User: The target is the putative mRNA interferase YoeB from the FCB group.

Target sequence: MEIFITDDAKEQFRYWKKSGNKKSIQKIDNLLESISNSPYKGIGHPKPLCDDYAGCWSRKIDGKNRIVYRVDETKGVIYIYSVLGHYQRRVE

Starting antibody Fv: VH: QVQLQQSGSEMARPGASVKLPCKASGDNFNKRDYHWVKQRHGHGPEWIGNIRPGTGETNYAEKFKNKVTLTVDRSSRTVYMHLSRLTSEDSAVYYCTRDEIDPLLVYWGQGTSLTVSS VL: DILMTQTPLSLPVSLGDQASISCRSSQNILLKYLNFDLEWYLQRPGQSPKLLIYKISERASGVPDRFSGSGSGTDFTLKISRVEAEDLGIYYCFQNYVYPATFGGGTKLEIK

Structure prediction before any mutation:
């Protein structure tokens, strides 16, 4: 399935490059490949999100950071919204 | 239209400091990184570092951390490179560039030729 | 820091020849999805460098299709299918995989 990376996510990825954290850079790329091949299963503990992020999913980069993405099955495109920080999630 | 205006030539004595301006025009001044590149005659270019005008955040190659300071004047839309404790090794052309997120060095100034001599 | 090694240092050609320039990185810099990592620049005599290729193989705006980039992992190539006079100058590869970003040493394309 095709990956579309938003400008916000591209800017966040520049943070990782500036940090010099090669392991995280490679992990993010591996997670994006996993998302492309199997959006709902794979590495990084795929998790559906709710509330303000309803319709989105997450993958774990590390303890503090997640990839947030949305799958458009009709268009066959996955939108990557974030590769830095942690979404806020509340139990309803 | 993005344009980067640099001074053409600068002269300095060993041990002095110099401040090289890069005046920017066009959109996205606060939202893009401005990079500096050193090119000595007969040598390949070297990336010095960058600055984001909107936040003031800087990054430096280790070789330049104790030589170079990057600053910005947002009101005049001018990025400055400060070079300290000048030696003949600092004689070079210094380019100011701006990125477009994807490519890193898209827009180039004409370069400033710095000559450090006794 | 990532070392970028270019070969050859000088490439004499006749106009109309095919030219091929190599760049090798000291470590793998290939990313599949966020691949801003390798760029090519041309510096003509007396001018600032200009972006030719980014993302390994993508031509910048206004760059003729006789320029093509390719590569994987640590080995990258710029090809010019038919050299024209405006193509003469020094070519640099450049990595932006991690900071500090680094240039290759350059390849001078010149007339035999």
């Amino acid at each position: 399935m095709e990956i579309f990376i938003t400008d916000d996510a591209k800017e966040q990825f520049r943070y990782w490059k500036k940090s010099g954290n090669k392991k995280s850079i490679q992990k993010i790329d591996n997670l994006l490949e996993s998302i492309s091949n199997s959006p709902y299963k794979g590495i990084g503990h795929p998790k559906p999100l709710c509330d303000d992020y309803a319709g989105c999913w997450s993958r774990k980069i590390d303890g503090k950071n997640r990839i947030v993405y949305r799958v458009d099955e009709t268009k066959g495109v996955i939108y990557i919204y974030s590769v830095l920080g942690h979404y806020q999630r509340r139990v309803e | 239209q993005v344009q980067l205006q640099q001074s053409g030539s600068e002269m300095a004595r060993p041990g002095a400091s110099v401040k090289l301006p890069c005046k920017a025009s066009g959109d996205n001044f606060n939202k893009r990184d401005y990079h500096w590149v050193k090119q000595r005659h007969g040598h390949g270019p070297e990336w010095i570092g960058n600055i984001r005008p909107g936040t003031g955040e800087t990054n430096y190659a280790e070789k330049f951390k104790n030589k170079v300071t990057l600053t910005v004047d947002r009101s005049s839309r001018t990025v400055y490179m400060h070079l300290s404790r000048l030696t003949s090794e600092d004689s070079a052309v210094y380019y100011c560039t701006r990125d477009e997120i994807d490519p890193l060095l898209v827009y180039w100034g004409q370069g400033t030729s710095l000559t450090v001599s006794s | 820091d990532i070392l970028m090694t270019q070969t050859p240092l000088s490439l004499p050609v006749s106009l109309g020849d095919q030219a091929s320039i190599s760049c090798r990185s000291s470590q793998n810099i290939l990313l599949k999805y966020l691949n801003f990592d390798l760029e090519w620049y041309l510096q003509r005599p007396g001018q600032s460098p200009k972006l030719l290729i980014y993302k390994i193989s993508e031509r910048a705006s206004g760059v003729p299709d006789r320029f093509s980039g390719s590569g994987s992992g640590t080995d990258f190539t710029l090809k010019i299918s038919r050299v024209e006079a405006e193509d003469l100058g020094i070519y640099y590869c450049f990595q932006n995989y991690v900071y500090p970003a680094t240039f290759g040493g350059g390849t001078k394309l010149e007339i035999k």

Advisor: All structures and outcomes here come from a structure prediction model and have not been tested experimentally.

User: Numbering each chain sequentially, with H: for heavy, L: for light and no prefix for the target, the first step is L:F36N. This CDR-L1 phenylalanine packs on K10. How does the variant's predicted binding stack up against the start?

Advisor: Ahead, so it becomes the reference, our best design so far. The asparagine has no steady target contact, but L:V98 gains G20 and I25, and L:Y99 packs on K17. Removing the ring may let CDR-L3 settle closer.

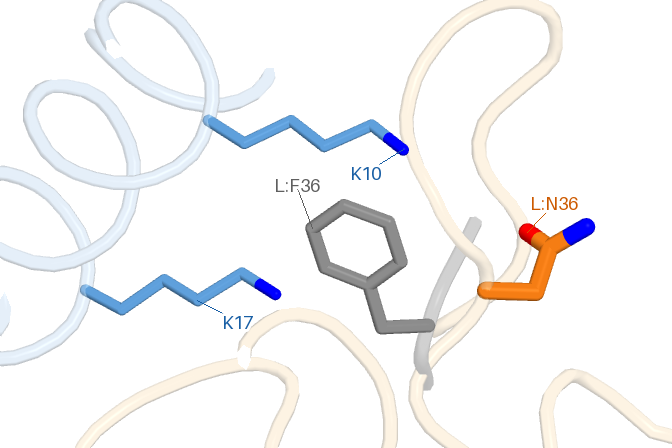
L:F36N near K10 and K17, with the old side chain gray, the new one orange and target residues blue. These views use one predicted model apiece and draw its polar contacts as dashes; the text counts only contacts that most of the models share.

User: Rate H:N59I+L:A101V: is it predicted to help, hurt or be neutral? H:N59 in CDR-H2 packs on K18, while L:A101 in CDR-L3 has no steady contact.

Advisor: It helps, and both mutations enter the reference. Isoleucine still packs on K18, perhaps suiting the lysine's hydrocarbon stem, and valine stays off the target. This step cannot separate their effects.

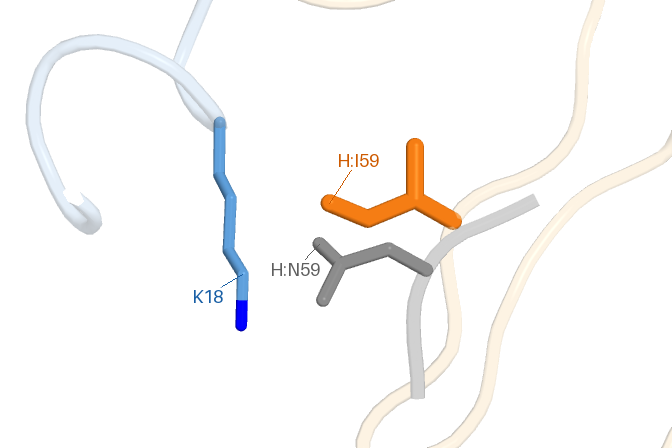
H:N59I beside K18.

User: Say we engineer in H:E100V, where the CDR-H3 glutamate grazes R14. Predicted gain, loss or no real change?

Advisor: No real change, so the reference stays. Valine also just brushes R14, and the H:D102 salt bridge to K10 disappears. Neither acid's interaction seems decisive.

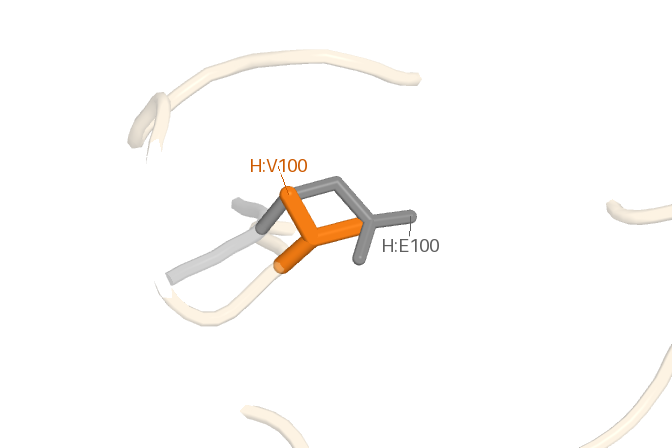
H:E100V, with no target residue close enough to draw.

User: H:R52 in CDR-H2 forms a salt bridge with E11 but lies near the positive R14 and K18. How does H:R52L compare with the reference in predicted binding?

Advisor: Roughly level, and it is not kept. Leucine makes no steady contact, H:I101 gains R14, and H:D102 loses K10. Relief from repulsion may offset the lost attraction.

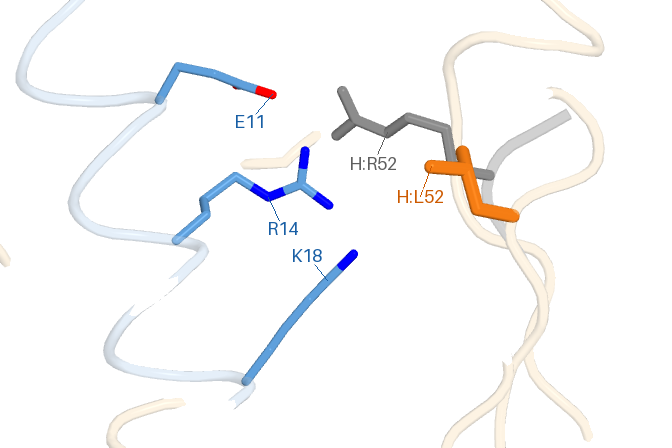
H:R52L with E11, R14 and K18.

User: Should H:I59K+L:L31G help, hurt or be neutral? H:I59 packs on K18, and L:L31 in CDR-L1 on F13, I25 and D29.

Advisor: It is predicted to hurt, and is dropped. The lysine hydrogen-bonds to the K18 backbone, while glycine hardly reaches D29. Lost hydrophobic packing could be responsible, as could added positive charge beside K18.

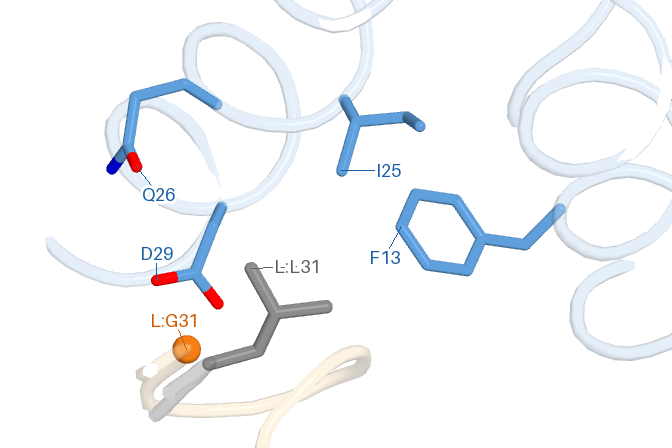
L:L31G with F13, I25, Q26 and D29.

User: Suppose we make L:Y33L+L:Y97H. L:Y33 in CDR-L1 packs on I3, L32, E33 and S36, with a backbone hydrogen bond to D29. L:Y97 in CDR-L3 packs on I25. Gain or loss?

Advisor: A predicted loss, so both tyrosines stay. Leucine keeps those contacts except S36, and histidine only skims K17 and I25. The smaller side chains probably cover the surface less well, though either could be responsible.

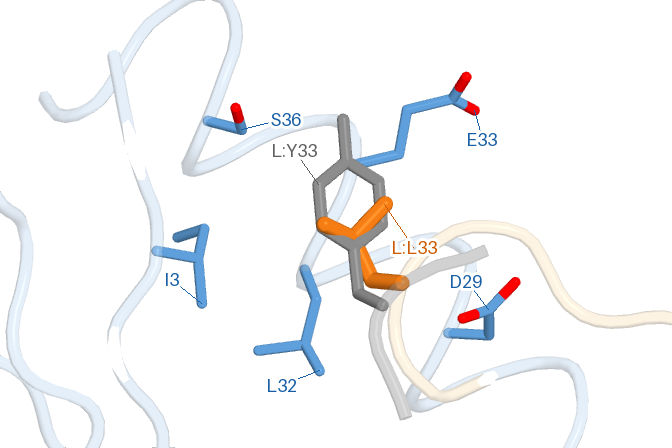
L:Y33L with I3, D29, L32, E33 and S36.

User: In CDR-L3, L:N96 and L:Y99 both hydrogen-bond to K17 through their backbones, and the tyrosine packs on K17 and K18. Where does L:N96W+L:Y99K stand against the reference?

Advisor: Far behind in predicted binding, and it is discarded. Tryptophan keeps its bond and packs on R14. Lysine bonds to the K18 backbone but loses the tyrosine's contacts, and H:D33 loses its R14 salt bridge. Crowding or extra charge on this positive patch may be the cause.

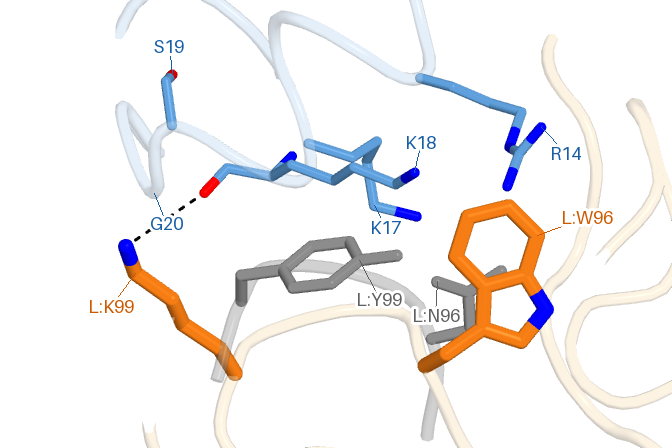
L:N96W+L:Y99K with R14, K17, K18, S19 and G20.

User: How would you rate the reversion L:V101A? The valine has no steady target contact.

Advisor: It hurts predicted binding, so valine stays. Alanine makes no contact either, but H:D33 loses its K18 salt bridge, H:E57 gains one, and L:V98 leaves G20. Valine apparently contributes indirectly, perhaps by supporting the loop.

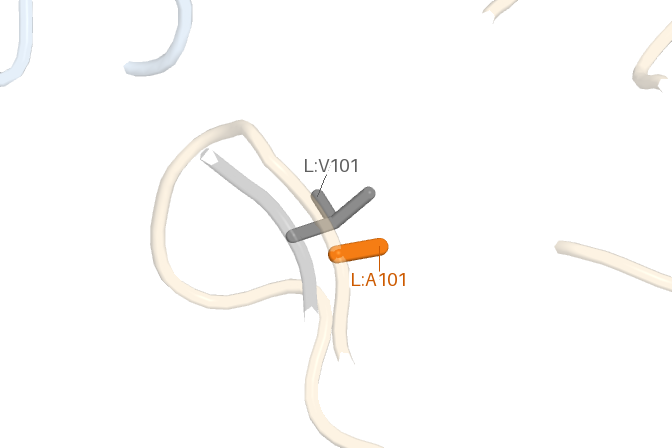
L:V101A, with no target residue within drawing range.

User: Say we introduce L:L30F, at a CDR-L1 position without steady contact. Gain, loss or no real change?

Advisor: No real change is predicted, and the reference holds. The ring only grazes Q26, probably too peripheral a contact to matter.

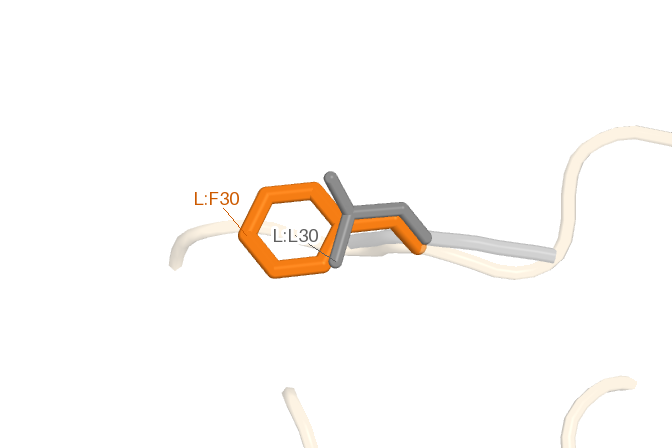
L:L30F, with no target residue near enough to show.

User: H:L104 in CDR-H3 brushes R14, and L:Y99 holds K17 and K18. How does H:L104P+L:Y99W stack up?

Advisor: Behind the reference in the prediction, so it is set aside. Proline loses the slight R14 contact, while tryptophan preserves the tyrosine's interactions. The contacts explain little here, though proline might distort CDR-H3.

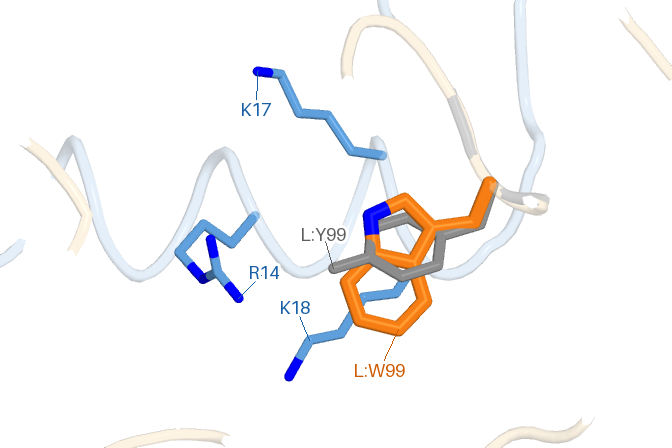
L:Y99W with R14, K17 and K18.

User: L:D37 in CDR-L1 forms a salt bridge with K17. Does L:D37N help, hurt or leave things level?

Advisor: It is predicted to help, and joins the reference. Asparagine hydrogen-bonds to K17, L:N36 adds a backbone bond to it, and L:L34 gains K10, although L:Y33 leaves S36. A neutral amide may hold the lysine while costing less to shield from water.

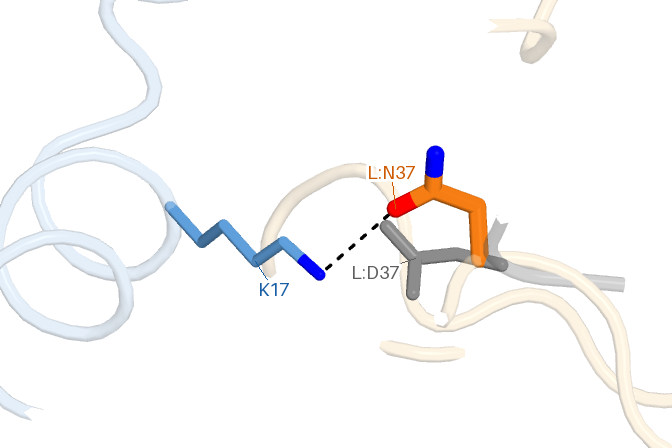
L:D37N beside K17.

User: Suppose we make L:N96Y, where the asparagine's backbone bonds to K17. Any predicted gain or loss?

Advisor: No real change, so asparagine remains. Tyrosine keeps the bond and adds packing on K17. A backbone bond needs no particular side chain, which may explain the tolerance.

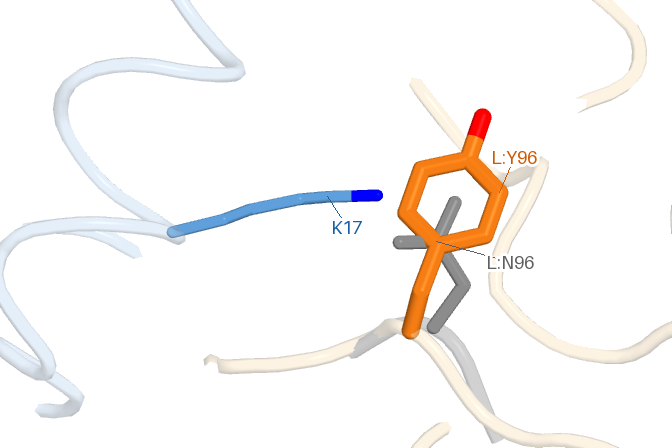
L:N96Y beside K17.

User: L:Y97 packs on I25. How does L:Y97W compare with the reference?

Advisor: Predicted binding falls far behind, and tyrosine stays. Tryptophan packs on K22 and I25, but L:K32 loses its packing on E33, and L:L34 on K10. The larger ring may push CDR-L1 out of position.

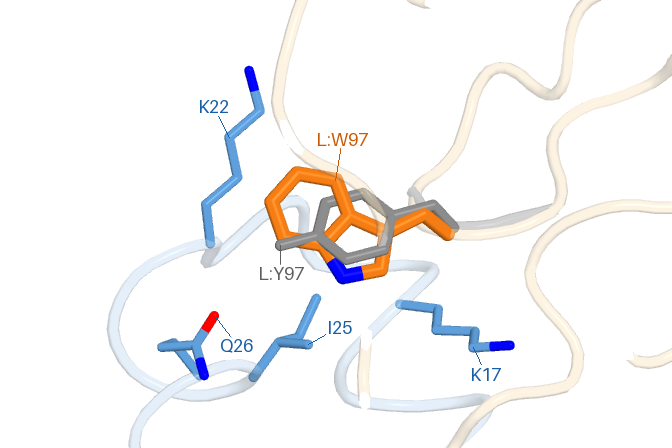
L:Y97W with K17, K22, I25 and Q26.

User: Rate H:L104W+L:Y97R, replacing the leucine that grazes R14 and the tyrosine on I25.

Advisor: It hurts in the prediction and is not adopted. Tryptophan still only grazes R14, and arginine skims K17, I25 and Q26. Hydrogen bonds from L:Q27 to K22 and from L:N36 and L:N37 to K17 disappear. Arginine may sit poorly near those lysines, but its effect is not isolated.

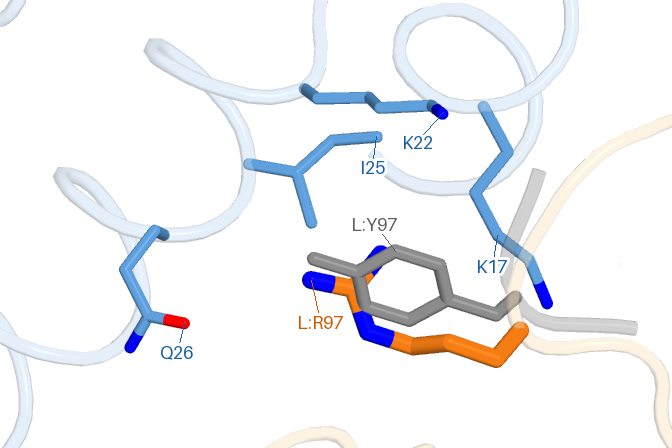
L:Y97R with K17, K22, I25 and Q26.

User: Say we engineer in H:D33W+L:L34Q. H:D33 in CDR-H1 forms salt bridges with R14 and K18, and L:L34 in CDR-L1 packs on I5, K10, F13 and L32. Gain, loss or no real change?

Advisor: A predicted gain, and the pair enters the reference. Tryptophan packs on R14 and hydrogen-bonds to E11, while H:R52 no longer lies close to R14 and K18. Glutamine packs on F13 and I28 and hydrogen-bonds to D29 and the I25 backbone. Both offer packing plus polar anchoring, which may explain the gain, but neither earns the credit alone.

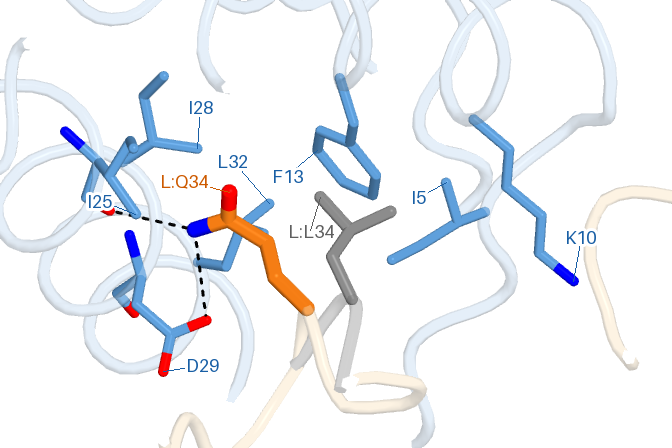
L:L34Q with I5, K10, F13, I25, I28, D29 and L32.

User: H:W33 contacts E11 and R14, and L:L31 now packs only on D29. How does H:W33D+L:L31Y stack up?

Advisor: Far behind in predicted binding, so the reference stands. Aspartate restores its salt bridges, and tyrosine packs on I25, Q26 and D29. However, H:R52 again lies near R14, and L:Q27 loses its bond to K22. Losing tryptophan or crowding CDR-L1 could each account for it.

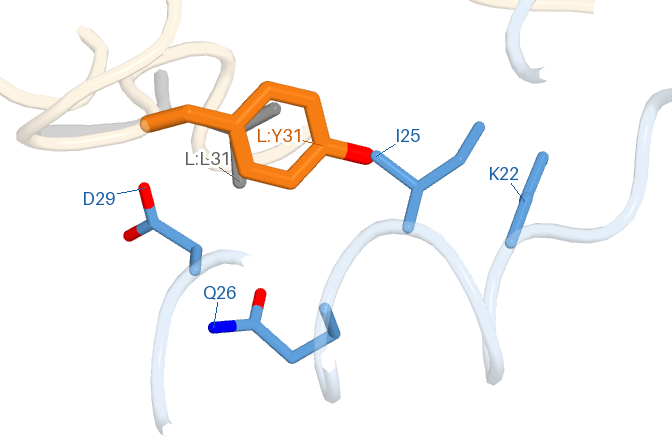
L:L31Y with K22, I25, Q26 and D29.

User: And H:I59V+L:L31E: helpful, harmful or neutral? The isoleucine packs on K18 and the leucine on D29.

Advisor: It is predicted to hurt badly and is dropped. Both new residues keep those partners, but L:Q34 loses I28 and L:Y99 loses packing on R14. Glutamate beside D29 plausibly causes repulsion, though the smaller valine may also contribute.

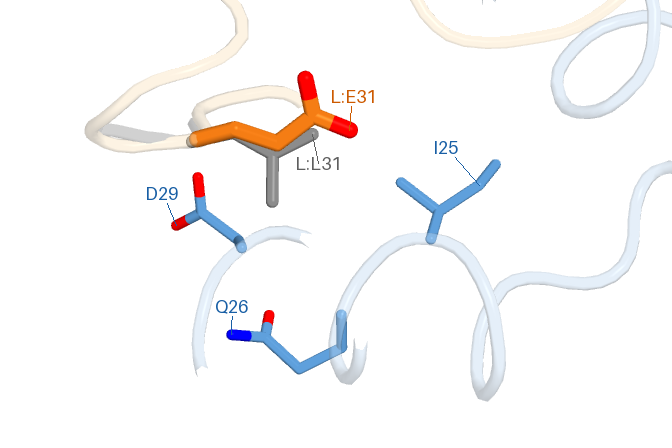
L:L31E with I25, Q26 and D29.

User: Which design is best overall, and what does this target want?

Advisor: The best carries H:D33W+H:N59I+L:L34Q+L:F36N+L:D37N+L:A101V. It is predicted to bind far better than the start, with a confidently modelled interface.

Final sequence: VH: QVQLQQSGSEMARPGASVKLPCKASGDNFNKRWYHWVKQRHGHGPEWIGNIRPGTGETIYAEKFKNKVTLTVDRSSRTVYMHLSRLTSEDSAVYYCTRDEIDPLLVYWGQGTSLTVSS VL: DILMTQTPLSLPVSLGDQASISCRSSQNILLKYQNNNLEWYLQRPGQSPKLLIYKISERASGVPDRFSGSGSGTDFTLKISRVEAEDLGIYYCFQNYVYPVTFGGGTKLEIK

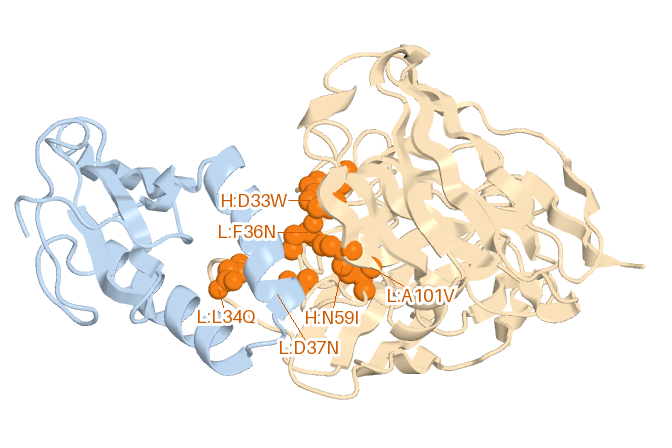
The final complex, with the target pale blue, the binder pale orange and side chains changed from the start as orange spheres.

The predictions favor meeting the helical stretch from K10 to K18 with packing and hydrogen bonds as well as charge. H:W33 and L:Y99 cover R14, H:I59 and L:Y99 cover K18, and H:D99 supplies a salt bridge to R14. K17 takes backbone bonds from L:N96 and L:Y99, and the neutral L:N37 is preferred to aspartate.

Around F13 and I25 to E33, the favored arrangement has leucine at L:31, tyrosines at L:33 and L:97, an amide at L:34 bonding to D29, and L:K32 paired with E33. Without steady target contact, asparagine at L:36 and valine at L:101 still improve predicted binding. The tested changes at H:52, H:100 and L:30 make little difference, as does L:N96Y.

The clearest thing to avoid is tryptophan at L:97. On the weaker evidence of paired mutations, the predictions also discourage positive residues at H:59, L:97 and L:99, glycine, tyrosine or glutamate at L:31, and proline or tryptophan at H:104.